Biochemist: A glutamine on a target helix meets several parts of our starting nanobody at once. The target is a DUF3572 domain-containing protein from Hyphomicrobiales.

Target: MIANQEEAEELAIEALGFIAQDNELTGRFLALTGLAGDDIRQAVATPGFQAGVLEFLLSHEPTLLAFCSAALKDPQQVAQAFALLPGGKHIER

Starting nanobody: EVQLQASGGGFVQPGGSLRLSCAASGYLFEFISMGWFRQAPGKEREFVSAILGGGSSTTYYADSVKGRFTISRDNSKNTVYLQMNSLRAEDTATYYCAPAKGNPGLSSPAQYTYWGQGTQVTVSS

The predicted pose of the binder on its target:
Amino acid sequence: MIANQEEAEELAIEALGFIAQDNELTGRFLALTGLAGDDIRQAVATPGFQAGVLEFLLSHEPTLLAFCSAALKDPQQVAQAFALLPGGKHIER
Amino acid sequence: EVQLQASGGGFVQPGGSLRLSCAASGYLFEFISMGWFRQAPGKEREFVSAILGGGSSTTYYADSVKGRFTISRDNSKNTVYLQMNSLRAEDTATYYCAPAKGNPGLSSPAQYTYWGQGTQVTVSS
Repeated sequence: MIANQEEAEELAIEALGFIAQDNELTGRFLALTGLAGDDIRQAVATPGFQAGVLEFLLSHEPTLLAFCSAALKDPQQVAQAFALLPGGKHIER
Repeated sequence: EVQLQASGGGFVQPGGSLRLSCAASGYLFEFISMGWFRQAPGKEREFVSAILGGGSSTTYYADSVKGRFTISRDNSKNTVYLQMNSLRAEDTATYYCAPAKGNPGLSSPAQYTYWGQGTQVTVSS
């Protein structure tokens, strides 16, 4: 269960590592962000970037499921992490 | 996919030392967790050590190598190292490096996507 922003940030960093080992997947991620690799290293700690990593996975079910298997999470936990990050938050009623 | 090249193996006497290198190609290597495994003839591939990516310095070791082997990484060279000290005959094997899919279960071969070429380590008098 993803309970707080720190856990969500850790999952986003793990997800970046998952993306990084596949050159085609990395290329698609970089193209969507508009950032070069050096810029990503600076951006990694920023609130919106981490949400963007998780959003990238959430937008493509086969990739999301592969990451979930690797991280021992389910898709709902990834969505929870996205919602806990700045840029992914939703307003509670 | 990330390309991997393990090197640094060789022949060494018991008690000796070797340093293995795993050079990787690929963008954003510093975020990839990496592991070392070994396989002796007739045996299953066995976990040796792993190191997390993403700025964590967290390392893991099999009980059989703890205290003798040290894993490290140099992200500027896209390389992971395995320093092997106090080598024993039972350390004789082909050593493989591989990128982990994620951070849990790093002792399991199933957690790794693909295997680079191995490097032979032979410990004999």

Structural biologist: That is Q21, numbering each chain sequentially rather than by an antibody scheme. All structures and binding outcomes here are computed, and none has been measured.

Biochemist: Does G26->K with F31->Y, in CDR1, bind more tightly or more loosely than the start?

Structural biologist: More tightly, by prediction, making this the working design. G26 has no steady contact, whereas lysine reaches target Q21 and hydrogen-bonds to N23 and the A20 backbone. Y31 keeps phenylalanine's packing on target L16 and V44 and adds I13. Either mutation could be responsible.

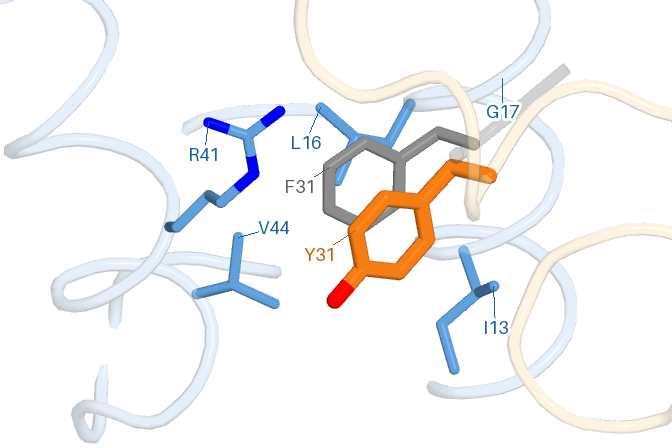
F31->Y near target I13, L16 and V44, with the old side chain gray, the new one orange and target residues blue. Here and below, any dashes link polar atoms that lie close in one sampled model; the discussion ignores those that don't recur across predictions.

Biochemist: Do Y27->R, L28->I and Y31->H cost us anything?

Structural biologist: Yes, a great deal of predicted binding. No reliable pose emerges. The original residues cover a largely nonpolar surface, including target I13, L16, L30 and I40, which may suit arginine and histidine poorly.

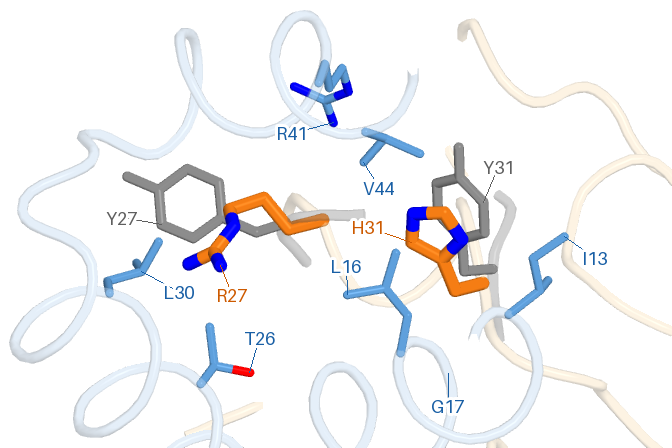
Y27->R and Y31->H, overlaid on the earlier pose, near target I13, L16 and L30.

Biochemist: Rate P99->N, in CDR3, as positive, negative or null for affinity.

Structural biologist: Null, most likely, in the model. Both side chains only graze target Q21, so little seems to depend on them. Proline stays.

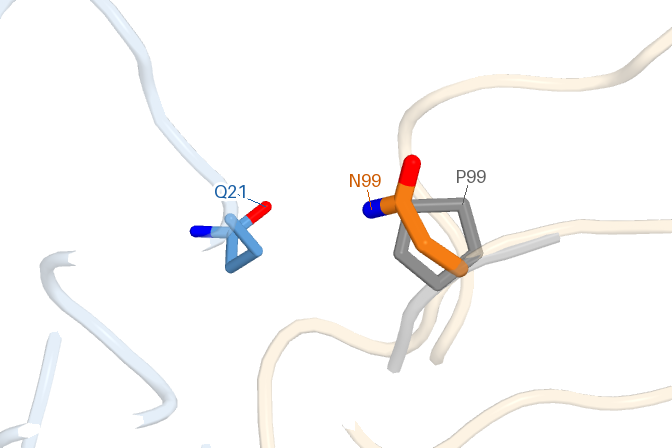
P99->N beside target Q21.

Biochemist: Say we engineer in Y31->I. Gain, loss or no real change?

Structural biologist: A large predicted loss, with no dependable pose. Isoleucine is hydrophobic, but it is shorter and branches near the backbone, so it probably cannot span target I13, L16 and V44 as tyrosine does.

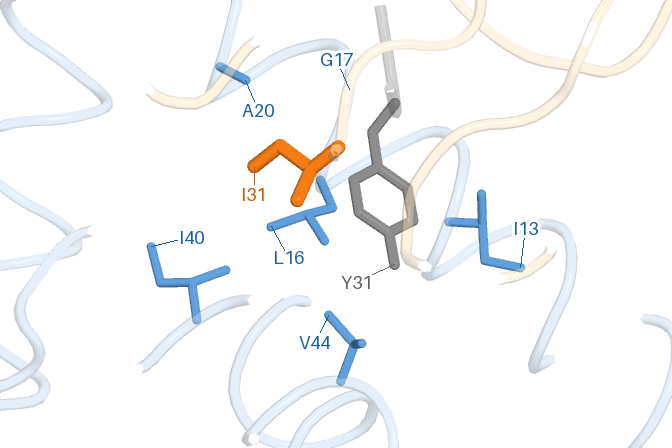
Y31->I near target I13, L16 and V44.

Biochemist: Do K26->G, Y31->F and K101->R improve complementarity?

Structural biologist: No, computed binding worsens. The two reversions give up the lysine's hydrogen bonds and the contact with target I13. In CDR3, R101 trades packing on target F18 for A70 and a hydrogen bond to S69, apparently without making up the difference.

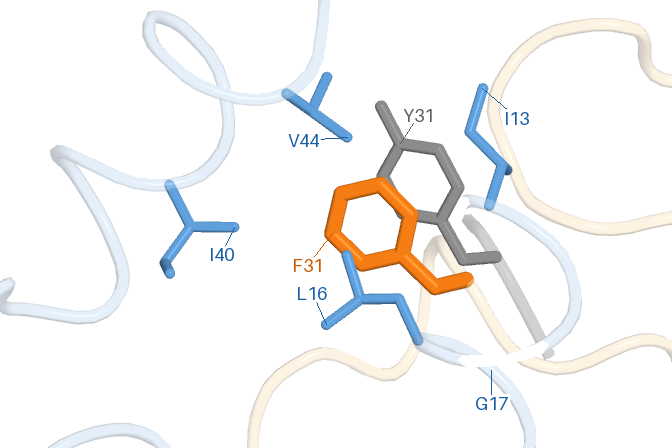
Y31->F near target I13, L16 and V44.

Biochemist: Should Y31->Q, G54->E and G102->L count as a gain-of-binding candidate?

Structural biologist: No, it is expected to lose heavily, and its pose is unresolved. Glutamine replaces the ring with a polar group. G54 in CDR2 skims target I13, and G102 in CDR3 skims E14 and A70, so larger residues might crowd either spot.

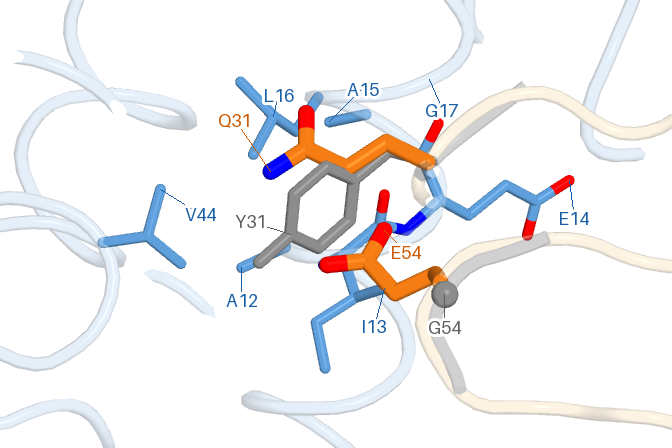
Y31->Q and G54->E, overlaid on the earlier pose, near target I13, E14 and L16.

Biochemist: Is binding tighter or looser with L28->M, Y31->L and G54->A?

Structural biologist: Much looser, as modelled. M28 holds target I40 but exchanges L16 for G37. L31 keeps L16 and shifts from target I13 and V44 to A20 and I40. A54 picks up the abandoned pair, yet binder Y27 loses packing and N103 loses its backbone hydrogen bond to target E14. Covering the same residues may not reproduce the same fit.

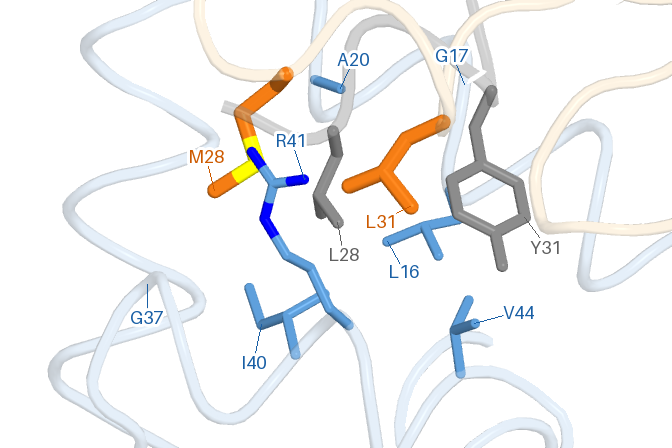
Y31->L and L28->M near target L16, A20 and I40.

Biochemist: Is there a cost to G102->I alone?

Structural biologist: Yes, a steep predicted one, and no convincing pose forms. Glycine lies close to target E14 and A70, where a bulky, branched side chain plausibly has too little room.

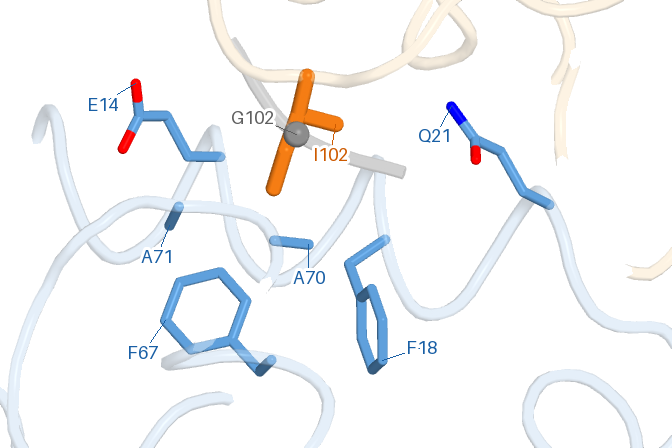
G102->I near target E14, A70 and A71.

Biochemist: How would you rate Y31->V?

Structural biologist: Strongly negative, the model suggests. Valine retains target L16 but loses I13 and V44, and binder N103 again loses its hydrogen bond to target E14. Hydrophobicity without the ring's reach seems insufficient.

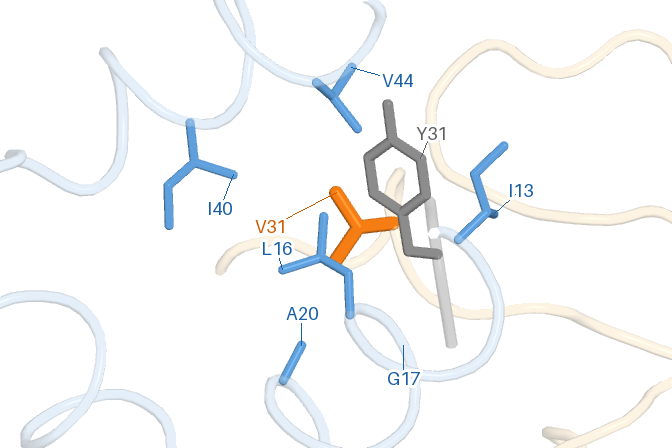
Y31->V near target I13, L16 and V44.

Biochemist: Suppose we introduce K26->N, Y27->F and N103->L. Gain or loss?

Structural biologist: A large computed loss. N26 still bonds to the target's A20 backbone but drops Q21 and N23. F27 exchanges target L30 for I40 and adds a backbone hydrogen bond to R41. L103 still rests against target E14 but lacks the backbone hydrogen bond. The lost polar contacts may matter, though no single mutation can be blamed.

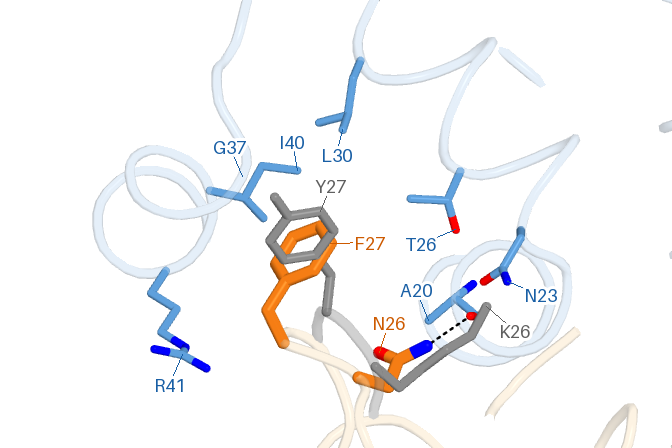
Y27->F and K26->N near target A20, N23 and I40.

Biochemist: Do Y27->R, L28->V and G54->T improve the fit?

Structural biologist: No, predicted binding falls sharply, leaving no trustworthy pose. Arginine puts a positive charge near target L30 and R41, valine shortens the side chain meeting L16 and I40, and threonine adds bulk beside I13. Any of these could contribute.

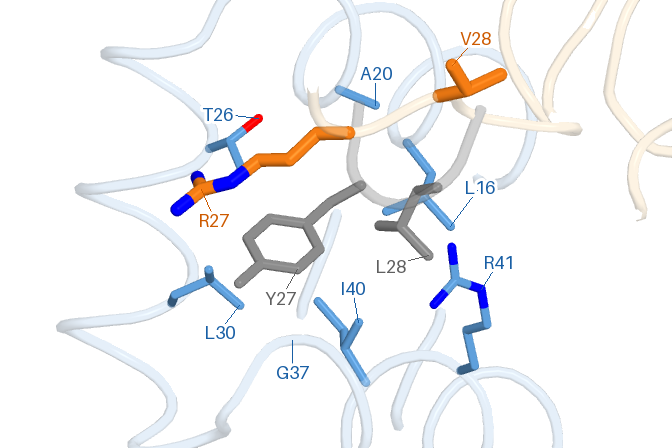
Y27->R and L28->V, overlaid on the earlier pose, near target L16, L30 and I40.

Biochemist: Would you call E30->L, in CDR1, a gain-of-binding mutation?

Structural biologist: No, it is predicted to lose badly, with no settled pose. Binder E30 forms a salt bridge with target R41, which leucine cannot make. That charge pair probably helps anchor the loop.

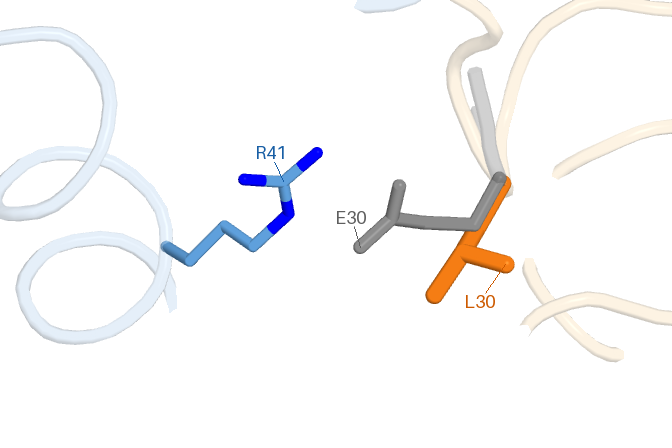
E30->L, overlaid on the earlier pose, beside target R41.

Biochemist: Does I32->L, also in CDR1, tighten or loosen binding?

Structural biologist: It tightens it in the prediction and becomes the working design. Both isomers pack against target A20 and Q21, so the local contacts don't explain it. Nearby, binder P99 and Y114 settle against Q21 and Y114 hydrogen-bonds to target D22, while T113 loses its bond to Q21.

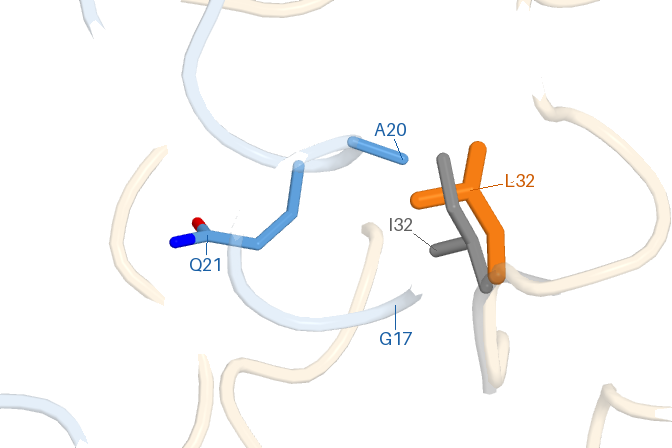
I32->L beside target A20 and Q21.

Biochemist: Do we pay anything for Y27->L, L32->I and G102->A?

Structural biologist: No, modelled binding improves, and this is now the working design. L27 keeps target G37 and I40 while releasing L30, and the restored I32 still meets A20 and Q21. Where glycine only brushes the surface, A102 nestles against target E14, A70 and A71. A methyl group may fill a space too small for isoleucine, though its contribution isn't isolated.

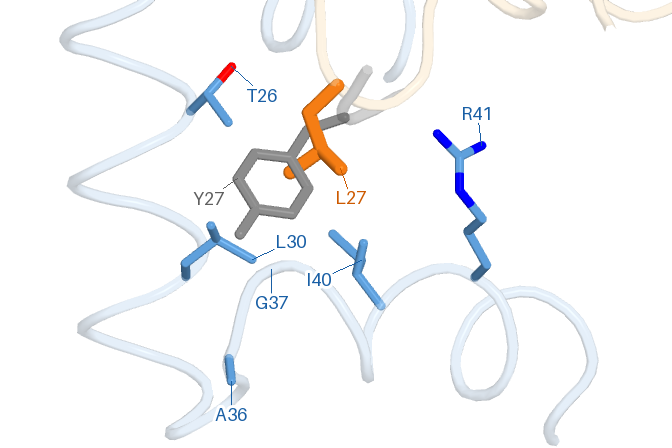
Y27->L near target L30, G37 and I40.

Biochemist: Positive, negative or null for K101->Q with Q111->I, in CDR3?

Structural biologist: Very negative, by computation. Q101 keeps target A70 but loses the lysine's packing on F18. Isoleucine cannot replace the hydrogen bond from Q111 to the target's A70 backbone, and makes no lasting contact. Binder T113 also loses its bond to target Q21.

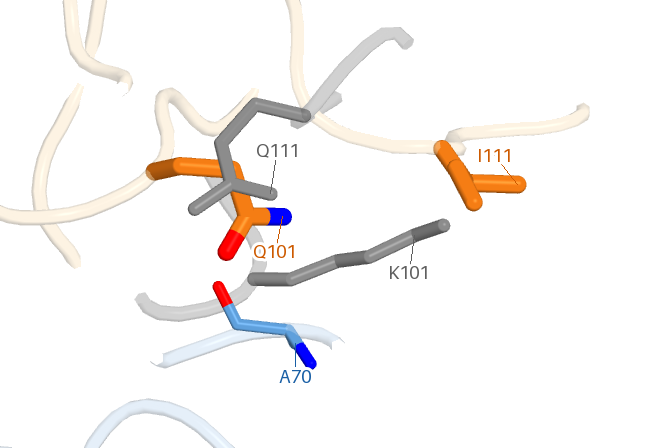
K101->Q and Q111->I near target A70, with the old binder overlaid on the new pose.

Biochemist: Say we make I32->V and N103->R. Any real change?

Structural biologist: No real change is predicted, so the working design stands. V32 still meets target A20 and Q21. R103 preserves the packing and backbone hydrogen bond to target E14, with no salt bridge appearing despite the opposite charges.

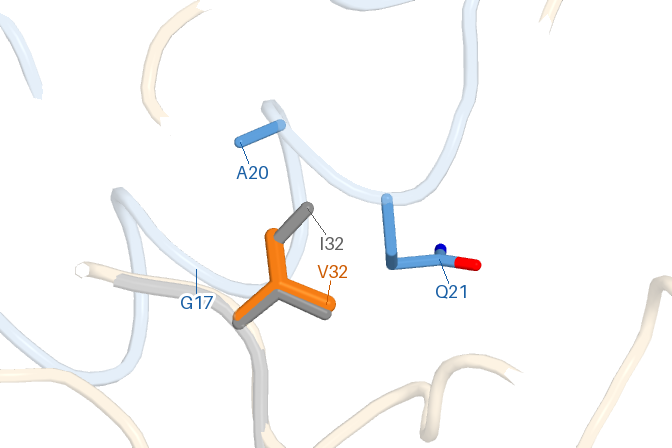
I32->V beside target A20 and Q21.

Biochemist: Which design comes out best overall?

Structural biologist: The one carrying G26->K, Y27->L, F31->Y and G102->A. It is predicted to bind far better than the start, with a confidently modelled interface.

Final nanobody: EVQLQASGGGFVQPGGSLRLSCAASKLLFEYISMGWFRQAPGKEREFVSAILGGGSSTTYYADSVKGRFTISRDNSKNTVYLQMNSLRAEDTATYYCAPAKANPGLSSPAQYTYWGQGTQVTVSS

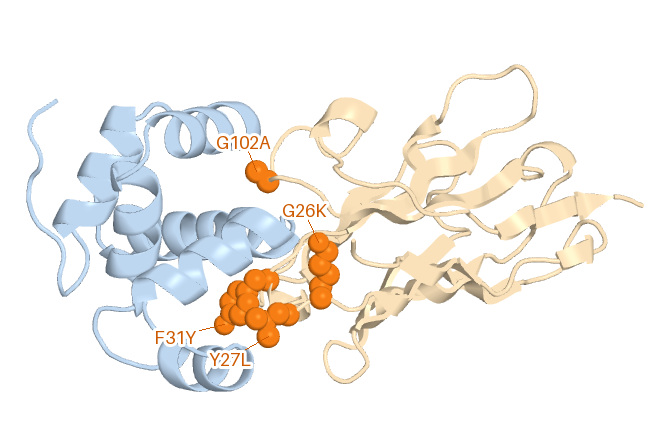
The final complex, with the target pale blue, the binder pale orange and side chains differing from the start as orange spheres.

Biochemist: So what does this target want from a binder?

Structural biologist: In CDR1, the predictions favor tyrosine at 31 over target I13 and L16, glutamate at 30 opposite R41, and leucines at 27 and 28 around I40. They favor lysine at 26 reaching target Q21 and N23, and an aliphatic residue at 32 against A20 and Q21.

In CDR3, they favor K101 against target F18 and A70, a small residue such as alanine at 102, and a backbone hydrogen bond from 103 to target E14, which asparagine and arginine both allow. Binder Q111 and T113 add hydrogen bonds to the target's A70 backbone and Q21.

The clearest things to avoid are isoleucine or valine at binder position 31, losing the salt bridge at 30, and bulk at 102. Arginine at 27 and replacements for G54 also fare poorly in the predictions, but appear only alongside other mutations.